Side-chain changes in a minibinder against TsaB

The site on TsaB posed the problem of covering a largely nonpolar helical surface, rich in methionine and other hydrophobic side chains, while accommodating the charged and polar groups around it. The target, from the Terrabacteria group, is the dimerization subunit of the tRNA threonylcarbamoyltransferase complex. All structures and binding outcomes here were predicted by computation, and none was measured.

Target sequence: MYTLIIDSATKILYEALVCDSKVIDERYITGQNDHAKNIVATLEDMLKREGIETNDLDQIVCGIGPGSYTGVRMGVTVAKMIGAFQHNDIYEISTLDLMASGSTEETLVMIDSRRGNAFCAHYDKGIKTDKEAIRNQSEYKALYPNAKILTESSFKVDPIKCIKIAHKHDNPHSLEPNYLQETEAERNLHCKD

Starting binder sequence: SIKMKVLSLMLELMEKVDTSPFKNKEYIERQIDRLLDEVIDGTSPLEDIIRELKALLEMVEQQ

Folding the sequences together gives this model.
Amino acid sequence: MYTLIIDSATKILYEALVCDSKVIDERYITGQNDHAKNIVATLEDMLKREGIETNDLDQIVCGIGPGSYTGVRMGVTVAKMIGAFQHNDIYEISTLDLMASGSTEETLVMIDSRRGNAFCAHYDKGIKTDKEAIRNQSEYKALYPNAKILTESSFKVDPIKCIKIAHKHDNPHSLEPNYLQETEAERNLHCKD
Amino acid sequence: SIKMKVLSLMLELMEKVDTSPFKNKEYIERQIDRLLDEVIDGTSPLEDIIRELKALLEMVEQQ
Repeated sequence: MYTLIIDSATKILYEALVCDSKVIDERYITGQNDHAKNIVATLEDMLKREGIETNDLDQIVCGIGPGSYTGVRMGVTVAKMIGAFQHNDIYEISTLDLMASGSTEETLVMIDSRRGNAFCAHYDKGIKTDKEAIRNQSEYKALYPNAKILTESSFKVDPIKCIKIAHKHDNPHSLEPNYLQETEAERNLHCKD
Repeated sequence: SIKMKVLSLMLELMEKVDTSPFKNKEYIERQIDRLLDEVIDGTSPLEDIIRELKALLEMVEQQ
């Protein structure tokens, strides 16, 4: 059973190929607004090196964010299209869960969201302990002063754990990015109470 | 393959639309969404989808 894992929500394009609980290939690619080119090229190279084609994929696990608006949407589009082409099972995973998957120590996972804020969650013993949210980075670090900090530049994925915790979609149309951000209009409405 | 060509063109178009200031962005985004739905539902020949994606890319590049 072949599983493709893809997450393009951060400046790091992550792609992995797993066969029967064995990691066959794993790539971390730093992008500079060129994820579109690198996604397809990396996928084709991974499949070629294993001697398989897209028809040999059985499952797709897609990081749905939070993260870069464009990056998340491209990864979701890949999963939808390959899933539709090959009738593959499609699974979603939080990008924060994917980034945390390779660690068992107390950890803050942070994706910069500008103005001193981050998309973030806290993990301990491999388990997410609070909700995913946008938080001030300095304040959140102060809440968990002993936690290791994982960012876009410092995470390592456990692909087997990602497959285990991912959630299945019955229909490619139902796979959607997780943006987490409240619109400015929605935030202003709540604050005017 | 033709399927991978469709994927490559779709991603290129999405990235260019999102990272470039240009007119008609809303129109292009609606066409991307429609074409993605057609791929998922299998309602149009992939060759026709490629022609439309190339036309949209040309439109974005000429702005």

The 63-residue binder laid L7, L11 and M14 of its first helix across target residues including V40, M74, T77 and M81. Its second helix reached target M81, F85 and H173, and its third touched F85. Each variant was built from and compared with the reference, meaning the best design so far, which at first was the starting binder.

The changes E12D and E15M made predicted binding no different. Binder position 12 only grazed target A36 in either form. M15 stayed against target A36 and M74 but gave up the glutamate's hydrogen bonds to the backbone of H35 and A36. Those bonds seemed dispensable, unless a new salt bridge from binder D18 to target R73 compensated. Neither change was kept.

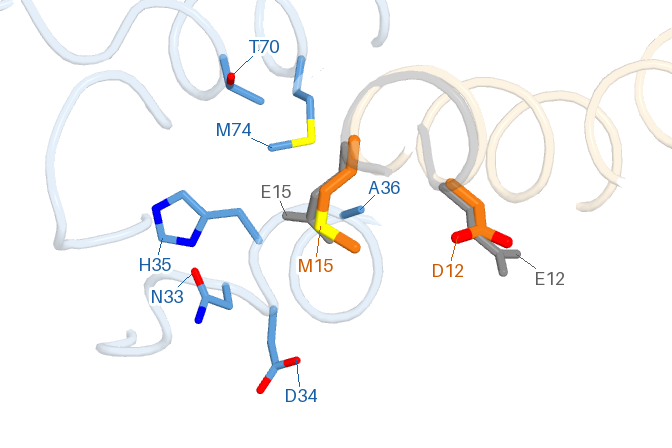
E15M and E12D near target H35, A36 and M74, with old side chains in gray, new ones in orange and target residues in blue. Here and below, any dashes link polar atoms that lie close in one sampled model; only those that persist from model to model count as bonds in the text.

Should E15H, D18Y, V39W and D41T be made, recognition of the target was expected to deteriorate. H15 lost the backbone hydrogen bonds, and T41 lost the bond to target H173. Y18 exchanged a hydrogen bond to target T70 for one to R73, while W39 bonded to the backbone of target M81. The new bonds apparently did not repay the losses, though no single change could be blamed.

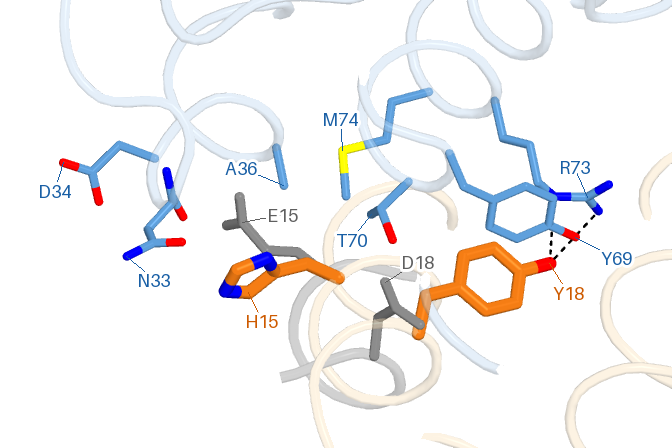
E15H and D18Y beside target N33, A36, T70, R73 and M74.

With L7W and M14F introduced, the computed affinity fell sharply. W7 left target V78 and reached toward L43 and T54, while F14 met the same target residues as the methionine, R73, M74 and T77. The contacts alone did not explain so large a loss. Rigid aromatic rings may have fitted poorly under the first helix.

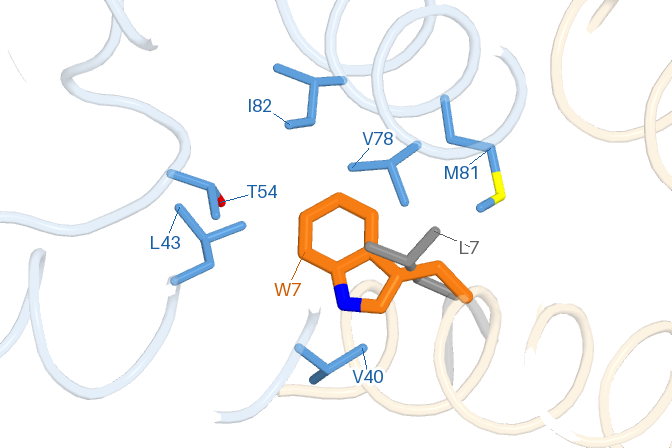
L7W among target V40, L43, T54, V78, M81 and I82.

The modelled outcome of K3Y and L7Q was a complex of about the same stability. Y3 lay against target F85 as the lysine had. Q7 gave up target V40, V78 and I82 but held M81 and added F85, which suggested that position 7 did not strictly need a hydrocarbon side chain. The starting binder remained the reference.

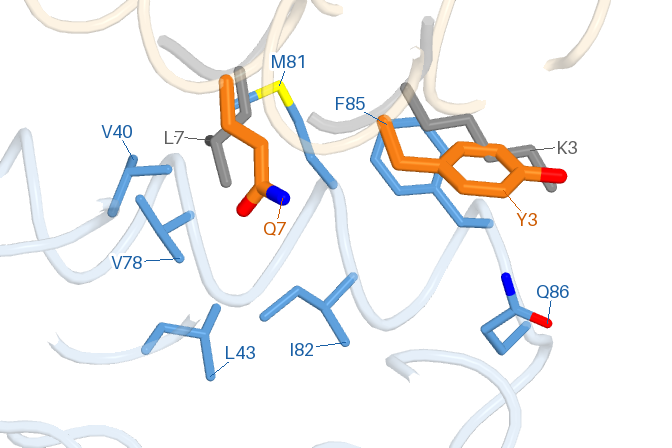
L7Q and K3Y with target V40, V78, M81, I82 and F85.

K3Q and M14I made predicted binding stronger. Q3 kept its contact with target F85 and added hydrogen bonds to T54 and Q86. I14 stayed on target R73 and T77 while releasing M74, and binder D18 and E29 both formed salt bridges with R73. Either the new amide bonds or a compact hydrophobe beside the arginine could have helped. Both changes were carried forward in the new reference.

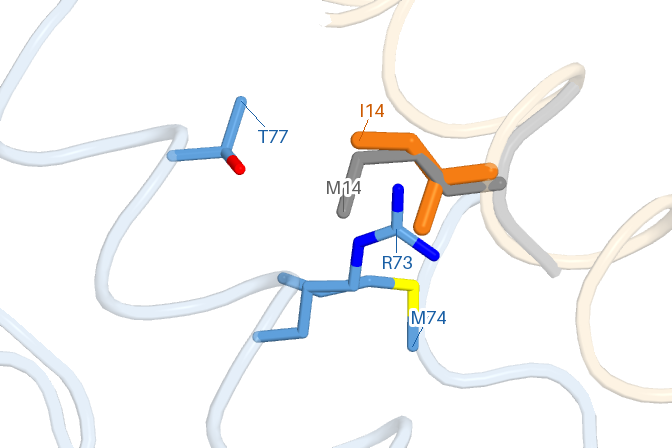
M14I next to target R73, M74 and T77.

Should Q3K and D18G be made, recognition was predicted to continue essentially unaltered. K3 lost the hydrogen bonds to target T54 and Q86. G18 lost the hydrogen bond to target T70 and the salt bridge to R73, although binder D33 took up a bridge to that arginine. Tolerance of the returning lysine hinted that I14 had mattered more in the preceding gain. The reference kept Q3 and D18.

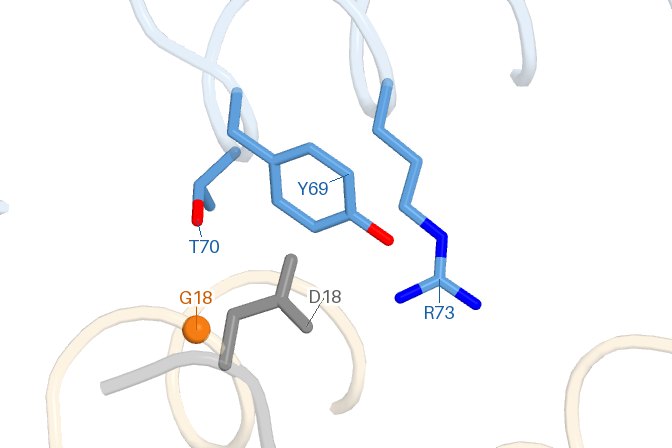
D18G facing target Y69, T70 and R73.

With L11G, I14Q, I32N and D41E introduced, the predicted affinity dropped steeply. Binder L11 had nestled among target A36, I39, M74, T77 and V78, and glycine left that space nearly empty. Q14 hydrogen-bonded to target T77 and the R73 backbone, N32 made no lasting contact, and E41 lost the bond to target H173. Removing the leucine, in favor of a residue that also weakens helices, was the likeliest cause, but it was not isolated.

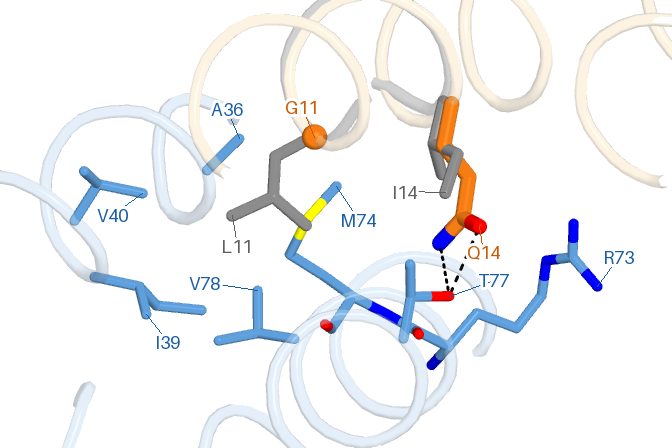
L11G and I14Q against target A36, I39, R73, M74, T77 and V78.

The computed outcome of L7T, L11F, L36Q and L46F was a greatly destabilized complex. The short T7 only skimmed the nonpolar patch that leucine had covered. F11 kept all of the leucine's neighbors and added target V40, yet binder V6 and M10 came away from target M81, as though the ring had displaced the helix. Q36 still met target M81 and F46 still met F85, so their share was unclear.

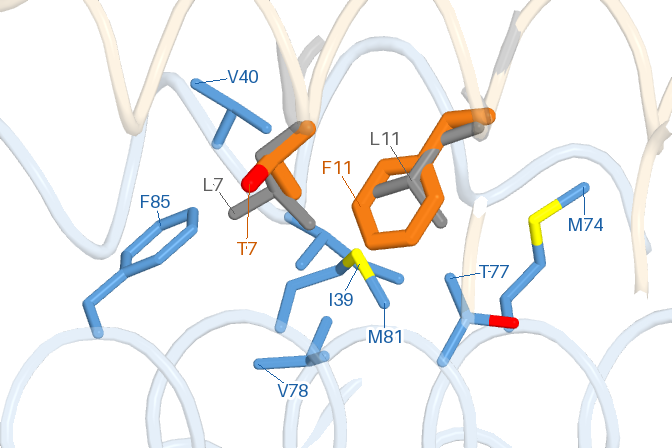
L11F and L7T with target I39, V40, M74, V78, M81 and F85.

M10E, L36Q, I40L and L46I made modelled binding weaker. E10 largely withdrew from target M81, and I46 from target F85. Q36 put a polar amide against M81, while L40 retained the isoleucine's contacts and added M81. Poorer hydrophobic cover over these two target residues was a plausible explanation, and the reference stood.

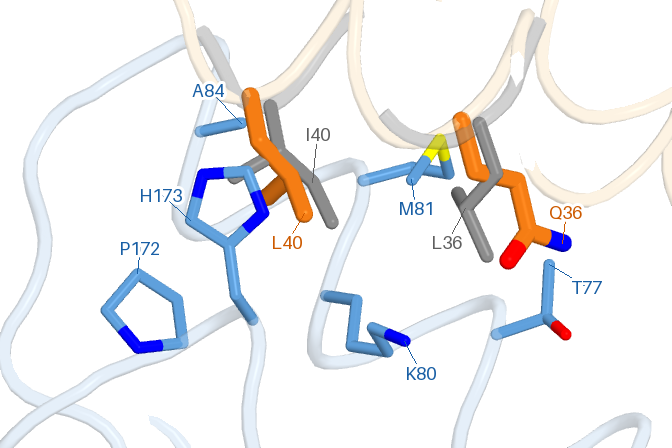
I40L and L36Q near target K80, M81, A84, P172 and H173.

Should L11R, D18N, D37P and V39I be made, recognition was expected to deteriorate severely. R11 hydrogen-bonded to the backbone of target A36 but abandoned T77 and V78, bringing a charge to a mostly nonpolar hollow. N18 lost the salt bridge to target R73, and P37 scarcely reached target H173. Binder I39 kept the valine's partners. The arginine and a proline within the second helix were both credible causes.

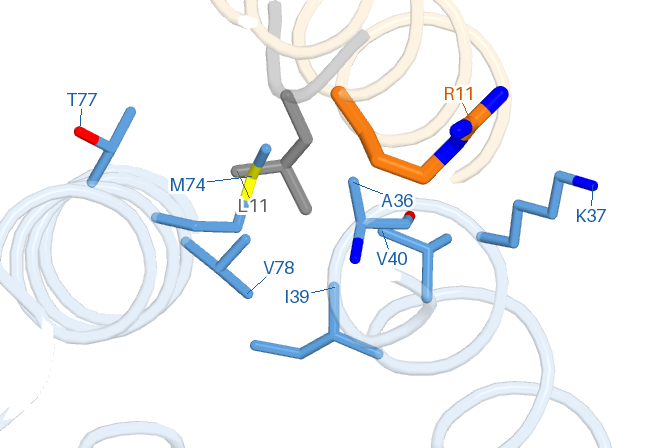
L11R amid target A36, I39, V40, M74, T77 and V78.

With I14N and E15M introduced, the computed affinity fell. N14 gained a hydrogen bond to target R73 and touched M74, but lost the isoleucine's nonpolar contact with R73 and T77. M15 again lacked the backbone hydrogen bonds. Because E15M had been tolerated in an earlier pair, suspicion fell mainly on the polar residue at position 14.

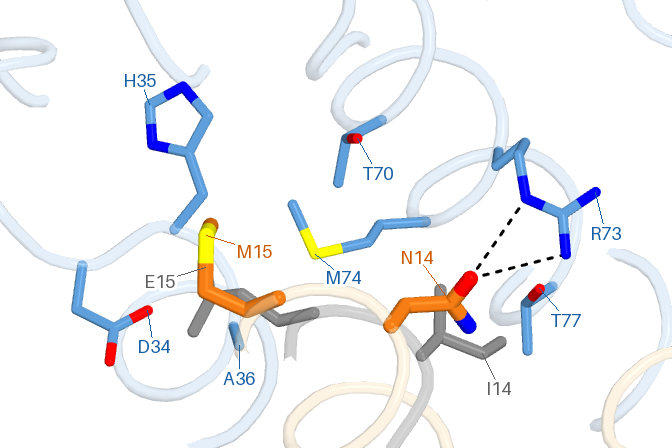
E15M and I14N alongside target H35, A36, R73, M74 and T77.

The predicted outcome of M4R and L7M was little change in the stability of the complex. R4 formed a salt bridge with target E44 and traded L43 for V40, while M7 traded target V78 for F85. The flexible methionine appeared to be an adequate substitute for leucine, and the added charge pair brought no evident benefit. Neither change was adopted.

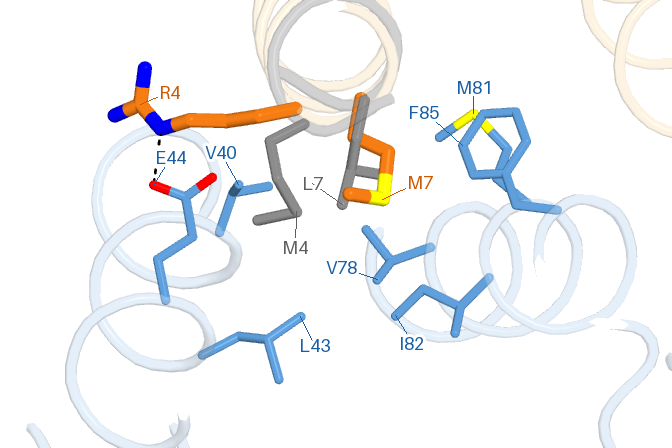
L7M and M4R with target V40, L43, E44, V78, M81 and F85.

M4I, V6A, L7I and E29N made predicted binding stronger. I4 rested against target E44 and T54, and I7 shifted from target V40 and V78 toward F85 while holding M81 and I82. A6 only brushed M81, and N29 replaced the salt bridge to target R73 with a hydrogen bond. Binder L36 also gained target T77 and K80, suggesting that the helices had settled more closely, though the credit could not be divided. All four changes entered the reference.

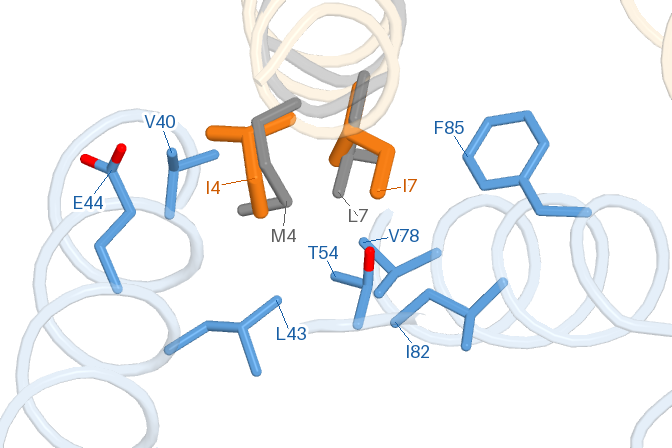
L7I and M4I near target V40, E44, T54, I82 and F85.

Should S8A and L9A be made, recognition was predicted to remain much the same. A8 touched target V40 just as the serine had, and position 9 had no persistent contact before or after. The serine hydroxyl and the leucine side chain seemed to add little, and the reference was left as it was.

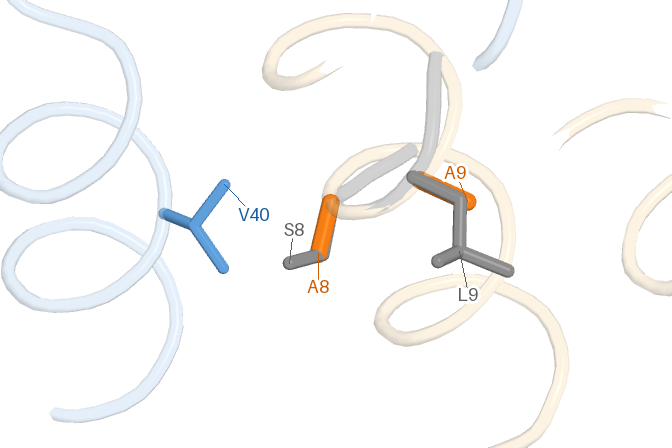
S8A and L9A with target V40.

With K5E and D18G introduced, the modelled affinity held steady. Position 5 did not engage the target with either charge. G18 gave up the aspartate's hold on target Y69, T70 and R73, and once again binder D33 formed a salt bridge with R73. An alternative acidic partner may have made D18 expendable. These changes were not retained.

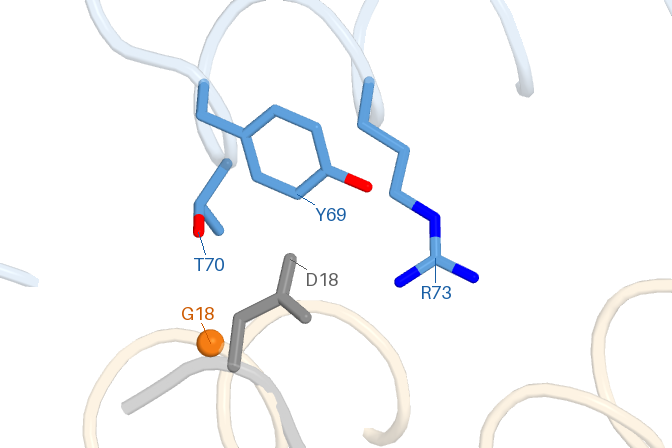
D18G beside target Y69, T70 and R73.

The computed outcome of I14D and N29W was a less stable complex. D14 made a salt bridge with target R73 but lost M74 and T77, and W29 leaned on R73 without the former hydrogen bond. Binder E15 also lost its bond to the backbone of target A36. As with asparagine, a polar interaction at position 14 appeared not to replace hydrophobic contact, although the tryptophan may have contributed.

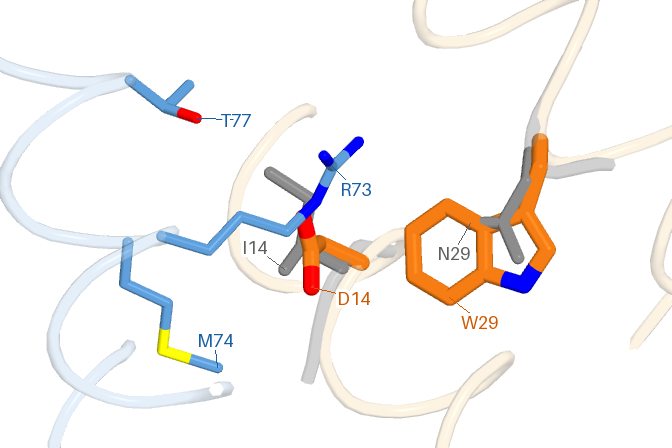
I14D and N29W around target R73, M74 and T77.

The best design overall carried K3Q, M4I, V6A, L7I, M14I and E29N. It was predicted to bind better than the starting binder, and its interface was modelled with confidence.

Final binder sequence: SIQIKAISLMLELIEKVDTSPFKNKEYINRQIDRLLDEVIDGTSPLEDIIRELKALLEMVEQQ

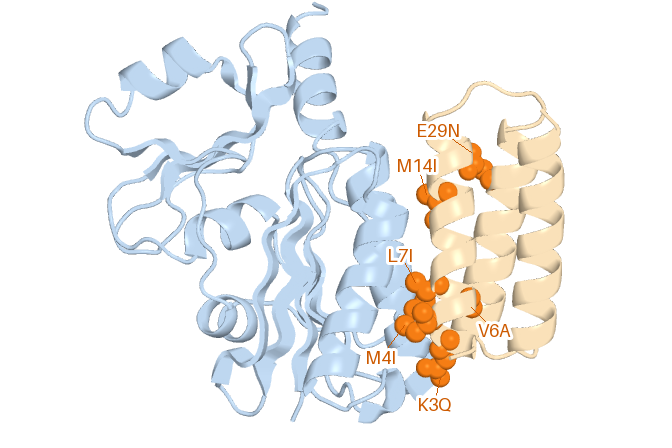
The whole final complex, with the target in pale blue, the binder in pale orange and side chains that differ from the start as orange spheres.

Since every variant combined several changes, the preferences of individual positions remained inferences. The predictions favored an aliphatic core on the binder's first helix, with leucine at position 11 among target A36, I39, M74, T77 and V78, and isoleucine at position 14 against target R73, M74 and T77. Position 7 was more permissive, with isoleucine in the best design and leucine, methionine and glutamine also accommodated. Binder M10, L36, V39, I40 and L46 completed the nonpolar cover around target M81, A84 and F85.

At the rim, the favored design offered a glutamine to target T54 and N55, an aspartate and an asparagine to target R73, and carboxylates to target H173 and the A36 backbone. The bonds from binder positions 3, 15 and 18 could be lost at little predicted cost, whereas both variants that replaced D41 fared worse, alongside other changes. The predictions disfavored variants with glycine, phenylalanine or arginine at position 11, polar or aromatic residues at 14, tryptophan or threonine at 7, polar residues at 10 and 36, or proline in the second helix. Overall, they favored preserving a close hydrophobic fit over adding a hydrogen bond or salt bridge at its expense.